The target was a ribosome-associated protein from the Terrabacteria group.

Target sequence: MTETNAPDAQPLPIRDESIRLGQALKLASLVDDGAMARDVVTDGLVTVNGAVETRRGAQLHDGDVVEFAGEAFVVQAEQA

Starting nanobody, numbered sequentially along the chain: QWQLVESGGGLVQAGGSLRLSCTASGFTVSGYATAWYRQTAGNEREWVAFISTGGTLIYAKSVKGRFTISRDNAKNTVYLQMNSLKPEDTAVYYCATYVIHDDGYSRDIYWGQGTPVTVSS

A model of the two together, with the target as the first chain:
């Protein structure tokens, strides 16, 4: 498995300290709705930091890299 | 024991169509998510399309509107209908089945052998 968080991952800014995986996928416009997020996550198409994640409610924090369908983003939480 | 066999590749002129088949043996294809990937020389495999166990269909931007993934459970086969083919679609096409382990955090991907597609201009 190839980690792509430096060259190819697009930043996903969030306001809070964390975001649920399903919300992150929708915010990144990689899925259209919650049903699609559930299907792709539970069927193993999504990885977080190189490991498959099957729970769309999994919390993502600053620096977490999500890969789905050849696309990647890195969560950027604001430091206030 | 588990096998995936792709077929249906070949030489076709730009604008043409091909239908690829991915037939599973040793397991029931509808119990698992299936994807099509493609690979050109010197590059990593590129995801093309995905069908979930629940029937959700997802496509890469480069093929959306031209390719259709489908599943025929009676034949234990997943298809990729490729229309309006372009020379940049030239690649070896692979089907892949995702198997999630009991812990929910690891998976195996079972690959077929690939079927070559050449689209001439």
């Amino acid at each position: 498995m190839t980690e792509t968080n430096a060259p190819d991952a697009q930043p996903l800014p969030i306001r809070d300290e964390s975001i649920r995986l399903g919300q992150a996928l929708k915010l990144a416009s990689l899925v259209d709705d919650g049903a699609m997020a559930r299907d792709v996550v539970t069927d193993g198409l999504v990885t977080v930091n190189g490991a498959v994640e099957t729970r769309r409610g999994a919390q993502l924090h600053d620096g977490d890299v999500v890969e789905f369908a050849g696309e990647a983003f890195v969560v950027q939480a604001e430091q206030a | 024991q588990w096998q995936l066999v792709e077929s249906g590749g070949g030489l076709v002129q730009a604008g043409g169509s091909l239908r690829l088949s991915c037939t599973a043996s040793g397991f029931t294809v509808s119990g698992y998510a299936t994807a099509w990937y493609r690979q050109t020389a010197g590059n990593e495999r590129e995801w093309v399309a995905f069908i979930s166990t629940g029937g959700t269909l997802i496509y890469a931007k480069s093929v959306k509107g031209r390719f259709t993934i489908s599943r025929d459970n009676a034949k234990n086969t997943v298809y990729l209908q490729m229309n309006s083919l372009k020379p940049e679609d030239t690649a070896v096409y692979y089907c892949a089945t995702y198997v999630i382990h009991d812990d929910g955090y690891s998976r195996d991907i079972y690959w077929g052998q690939g079927t070559p597609v050449t689209v001439s201009s």

All structures and effects on binding described here were computed, not measured.

## Candidate 1: Y98->K

The CDR3 mutation Y98->K was predicted to impair binding relative to the starting design, which served as the first template. Y98 had rested against G44 and L45 of the target, whereas the lysine variant could not be placed reliably. A charged group probably suited this nonpolar patch poorly, and the mutation was dropped.

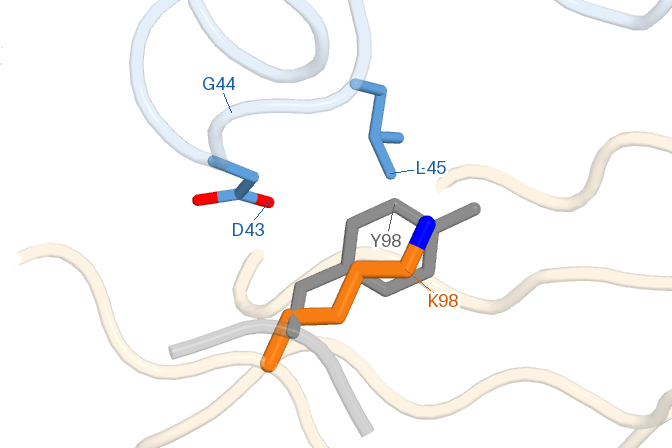
Y98->K near target D43, G44 and L45, with the old side chain in gray, the new one in orange and target residues in blue. Here and below, any dashes link polar atoms that lie close in one sampled model; a bond that most other predictions lack is treated as absent in the text.

## Candidate 2: Y98->L

At the same position, Y98->L was predicted to be harmless, scoring about level with the template. Leucine gave up target G44 but still touched L45, suggesting that a nonpolar contact mattered more than the aromatic ring. The template kept Y98.

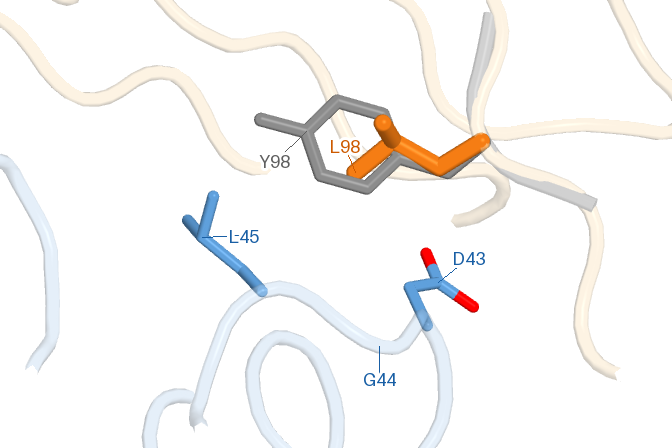
Y98->L beside target D43, G44 and L45.

## Candidate 3: A33->H/G54->N/Y98->W

The combination A33->H/G54->N/Y98->W scored below the template and was discarded. Binder A33 in CDR1 had lain against target D43, G54 in CDR2 had grazed the same residue, and Y98 had covered G44 and L45. All three replacements were larger, so crowding was plausible, but no dependable pose emerged and no single mutation could be blamed.

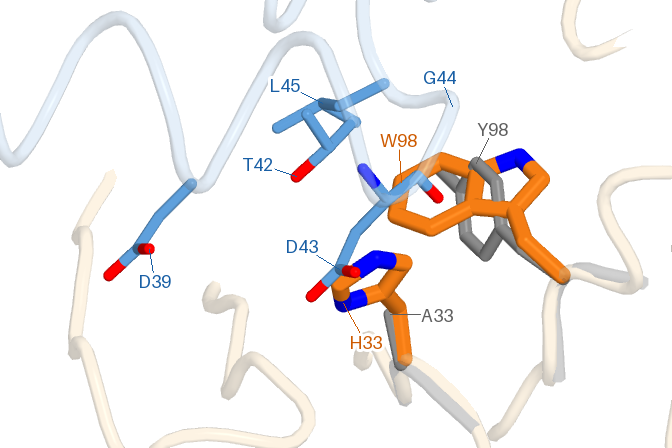
Y98->W and A33->H, with the variant overlaid on the earlier pose, near target D43, G44 and L45.

## Candidate 4: I100->R

In CDR3, I100->R was computed to be unfavorable, and isoleucine stayed. It had contacted target D43 and T54, while the arginine variant gave no trustworthy binding geometry. Despite the nearby aspartate, this site appeared to prefer a compact hydrophobic side chain to a long cationic one.

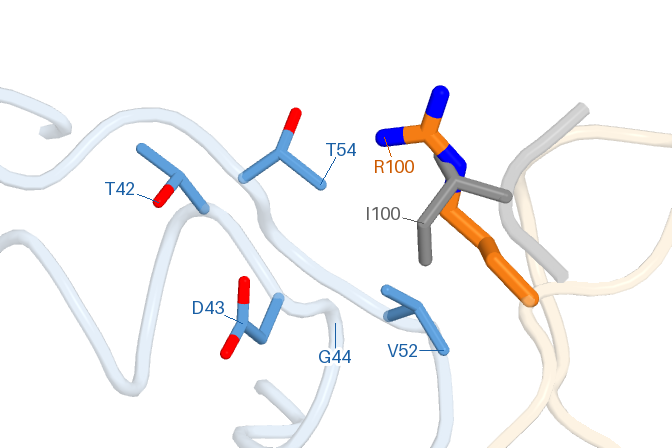
I100->R near target D43, G44, V52 and T54.

## Candidate 5: I58->Y

The CDR2 mutation I58->Y was predicted to improve binding greatly and entered the template. Isoleucine had made nonpolar contacts with target M36, V40 and F68. Tyrosine lay along M36 and D39 of the target helix and formed hydrogen bonds to D39 and the A35 backbone. Its pairing of a flat ring with a hydroxyl probably matched this partly nonpolar, partly acidic surface.

The nanobody also shifted, bringing its W47 against target M36 and its F50 against D39 and D43. Binder T56 lost its hydrogen bond to D39, and I100 and G104 lost their contacts with target T54.

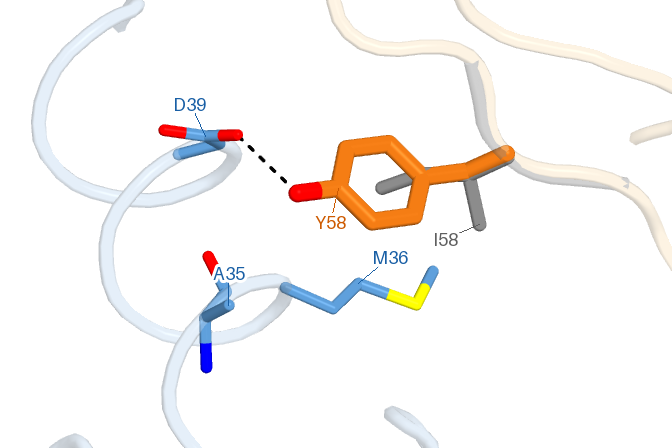
I58->Y, with the old binder overlaid on the new pose, beside target A35, M36 and D39.

## Candidate 6: T56->K/Y58->I/Y105->M

Together, T56->K/Y58->I/Y105->M scored far below the template and were not kept. T56 had only brushed target D39, Y58 had gripped the helix, and Y105 had shared a main-chain hydrogen bond with target V52. The variant's placement was uncertain. Reversal of the tyrosine mutation at 58 was a likely contributor, although the other two changes were not tested alone.

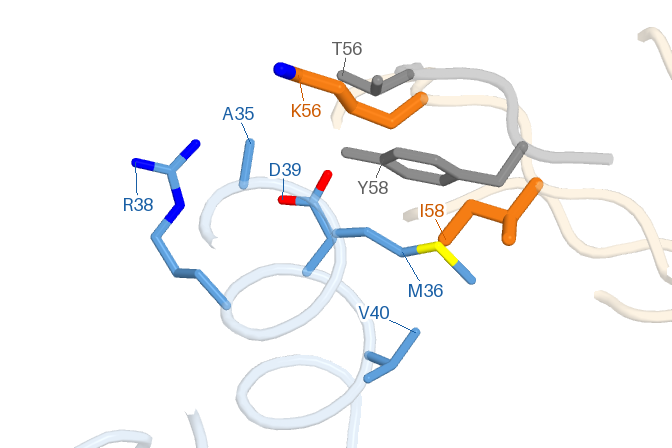
Y58->I and T56->K near target A35, M36, R38 and D39.

## Candidate 7: T56->S/I100->L/Y105->R

T56->S/I100->L/Y105->R was predicted to be helpful, and all three mutations were carried forward. In CDR2, S56 formed a hydrogen bond to target D39, which threonine had scarcely reached. In CDR3, L100 kept the contacts with target D43 and G44 and added T54, while R105 preserved the backbone bond to V52. Either new contact might have contributed, but their effects could not be separated.

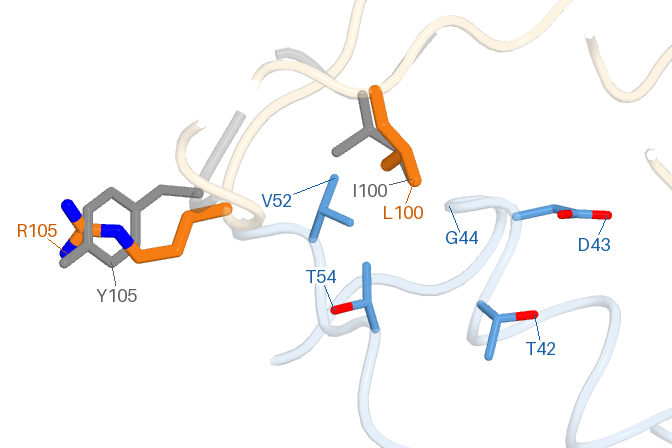
I100->L and Y105->R near target D43, G44, V52 and T54.

## Candidate 8: S52->I

With S52->I in CDR2, the candidate scored above the template and replaced it. Serine had touched only target D39, whereas isoleucine spanned D39 and D43, one helical turn apart. Binder A33 gained target L45, and F50 moved from V40 to F68 and A69. Fuller packing apparently outweighed the loss of Y58's bond to target A35 and L100's contact with D43.

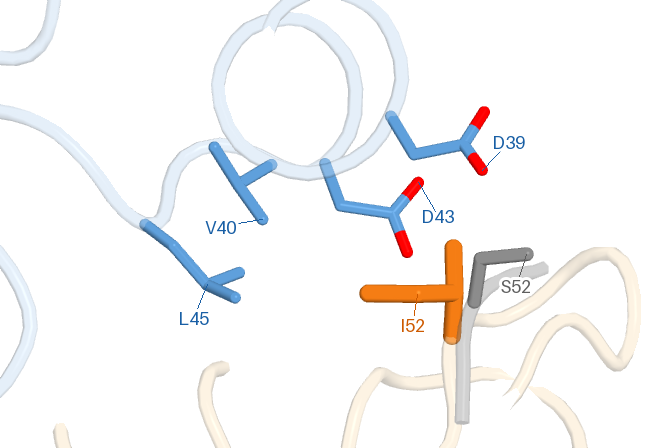
S52->I beside target D39, V40, D43 and L45.

## Candidate 9: R107->L

R107->L in CDR3 was predicted to impair binding severely and was rejected. Arginine had hydrogen-bonded to the target backbone at G44 and L45 and leaned on V52. Leucine, whose side chain cannot donate hydrogen bonds, merely touched L45. Binder A33 and L100 also lost target D43 and G44, respectively, suggesting that arginine helped seat the neighboring interface.

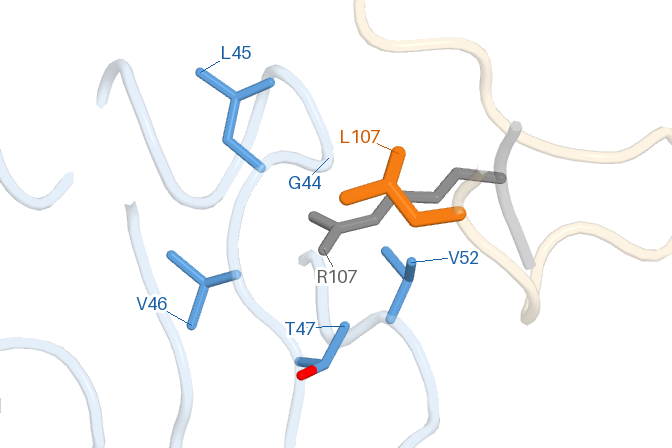
R107->L near target G44, L45 and V52.

## Candidate 10: Y58->L

Y58->L was computed to be unfavorable, so tyrosine remained. Leucine contacted target M36, V40 and F68, as the original isoleucine had, and lacked the hydrogen bond to D39. The pose moved: binder S56 gained target M36, but Y37, W47 and L100 lost A69, M36 and G44, respectively. Aliphatic packing again seemed a poor substitute for the ring and hydroxyl.

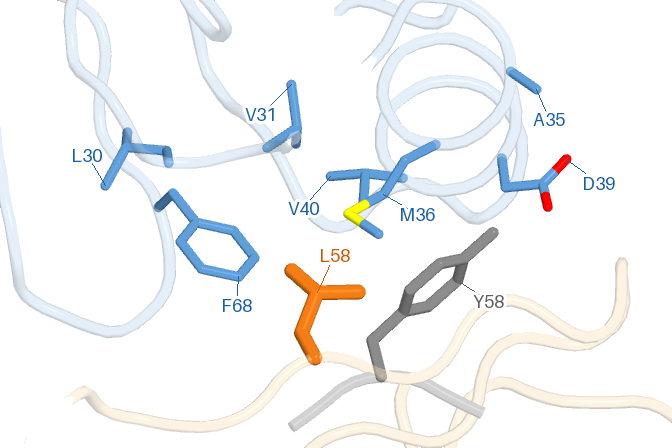
Y58->L among target M36, D39, V40 and F68.

## Candidate 11: R105->I

The CDR3 mutation R105->I was predicted to be neutral, and the template retained arginine. Both residues bonded to target V52 through the main chain, which probably explained why the positive charge was dispensable.

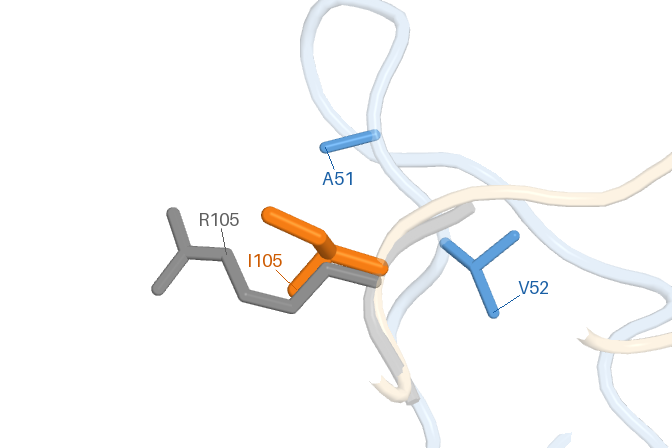
R105->I beside target A51 and V52.

## Candidate 12: F50->I

F50->I in CDR2 scored about level with the template and was not adopted. Isoleucine kept phenylalanine's contacts with target L45 and F68 but not A69. Elsewhere, binder I52 gained target V40 and L100 lost G44. This hydrophobic patch did not appear to require an aromatic partner.

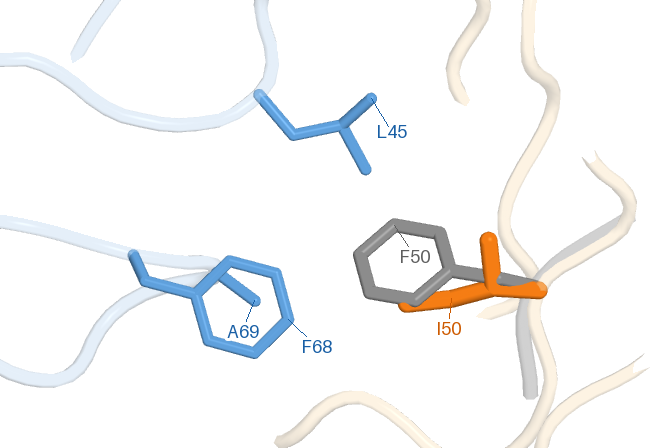
F50->I facing target L45, F68 and A69.

## Candidate 13: F50->Y

F50->Y was predicted to be harmful, leaving phenylalanine in place. Tyrosine also retained target L45 and F68 without A69, so that loss alone could not explain its difference from isoleucine. Here, however, binder framework residues Y37 and W47 lost target A69 and M36, respectively. The hydroxyl may have been awkward in a nonpolar site and disturbed the adjacent packing.

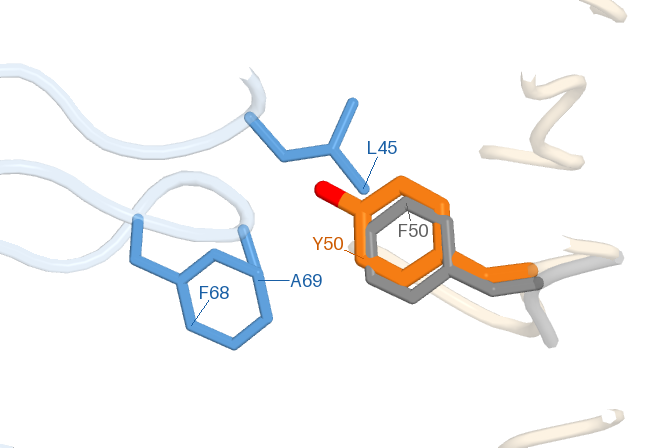
F50->Y facing target L45, F68 and A69.

## Candidate 14: I52->R

I52->R was computed to be strongly unfavorable and was discarded. Arginine maintained the contacts with target D39 and D43 and formed salt bridges to both, but it also approached the positively charged target R38. Binder A33 lost L45, and F50 moved from F68 and A69 to V40 and D43. Repulsion and disrupted hydrophobic packing probably cost more than the salt bridges returned.

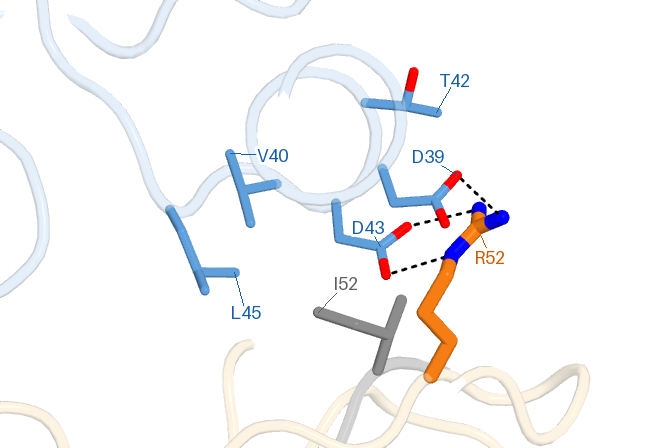
I52->R beside target D39, V40, D43 and L45.

## Candidate 15: F50->L/Y58->T/R105->E

The set F50->L/Y58->T/R105->E scored far below the template, which was retained. The replaced residues had engaged the target's L45/F68/A69 patch, its helix at M36 and D39, and its V52 backbone, respectively. No reliable complex was obtained for the variant. Earlier single mutations made the loss of Y58 a likely cause, without excluding the other two.

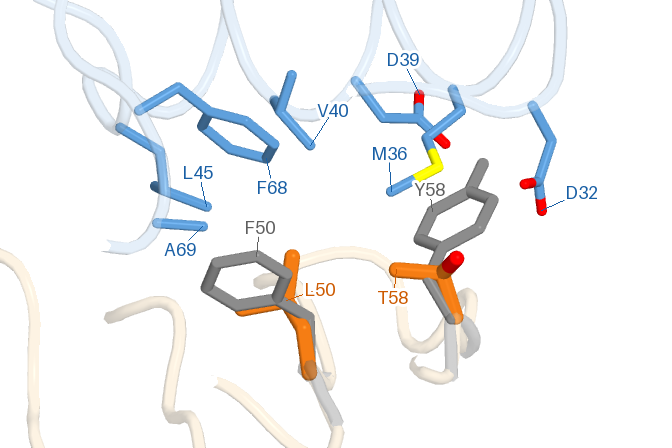
Y58->T and F50->L, with the variant overlaid on the earlier pose, near target M36, D39, L45 and F68.

## Candidate 16: R107->S

R107->S was predicted to impair binding and was not kept. Serine preserved the hydrogen bond to the target's G44 backbone but lost the bond to L45 and the contact with V52. A short donor apparently replaced only part of what arginine supplied.

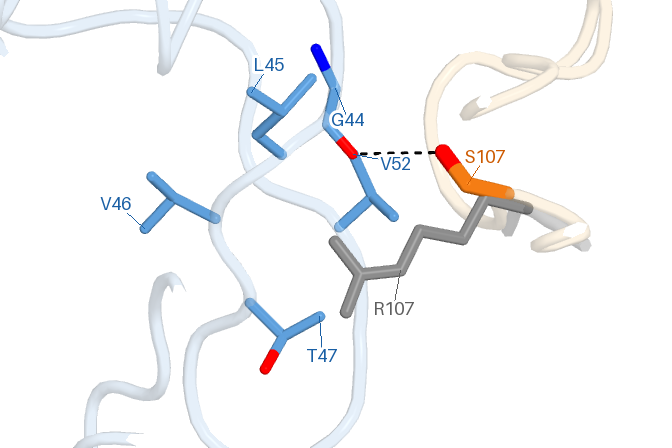
R107->S near target G44, L45 and V52.

## Final design and target preferences

The best design was candidate 8, carrying S52->I/T56->S/I58->Y/I100->L/Y105->R. It scored far above the starting nanobody, and its interface was predicted with confidence.

Final sequence: QWQLVESGGGLVQAGGSLRLSCTASGFTVSGYATAWYRQTAGNEREWVAFIITGGSLYYAKSVKGRFTISRDNAKNTVYLQMNSLKPEDTAVYYCATYVLHDDGRSRDIYWGQGTPVTVSS

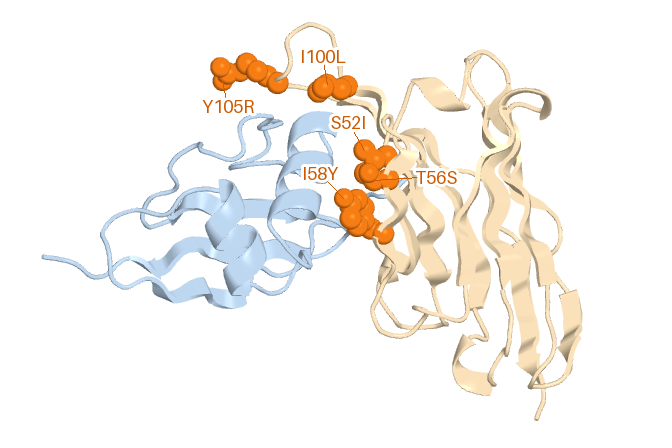
The final complex, with the target in pale blue, the binder in pale orange and side chains that differ from the start as orange spheres.

The predictions favored a binder that held both the target helix from M36 to D43 and the loop that follows it. Against the helix, they favored tyrosine at binder position 58, packing against M36 and bonding to D39, and isoleucine at 52, spanning D39 and D43. The binder's small hydroxyl residues S56 and T53 bonded to these aspartates, though neither was tested alone. Against the loop, they favored arginine at 107, a donor long enough to reach the backbone of both G44 and L45.

Around target L45, F68 and A69, the predictions favored hydrophobic packing, with phenylalanine or isoleucine at binder position 50 and tyrosine or leucine at 98, flanked by framework Y37 and W47. An aliphatic residue suited position 100, while 105 acted through its backbone and accepted arginine or isoleucine. The changes to avoid, by these predictions, were positive charges at 52, 98 or 100 despite the nearby acidic residues, tyrosine at 50, aliphatic residues at 58, and shorter or nonpolar replacements for R107.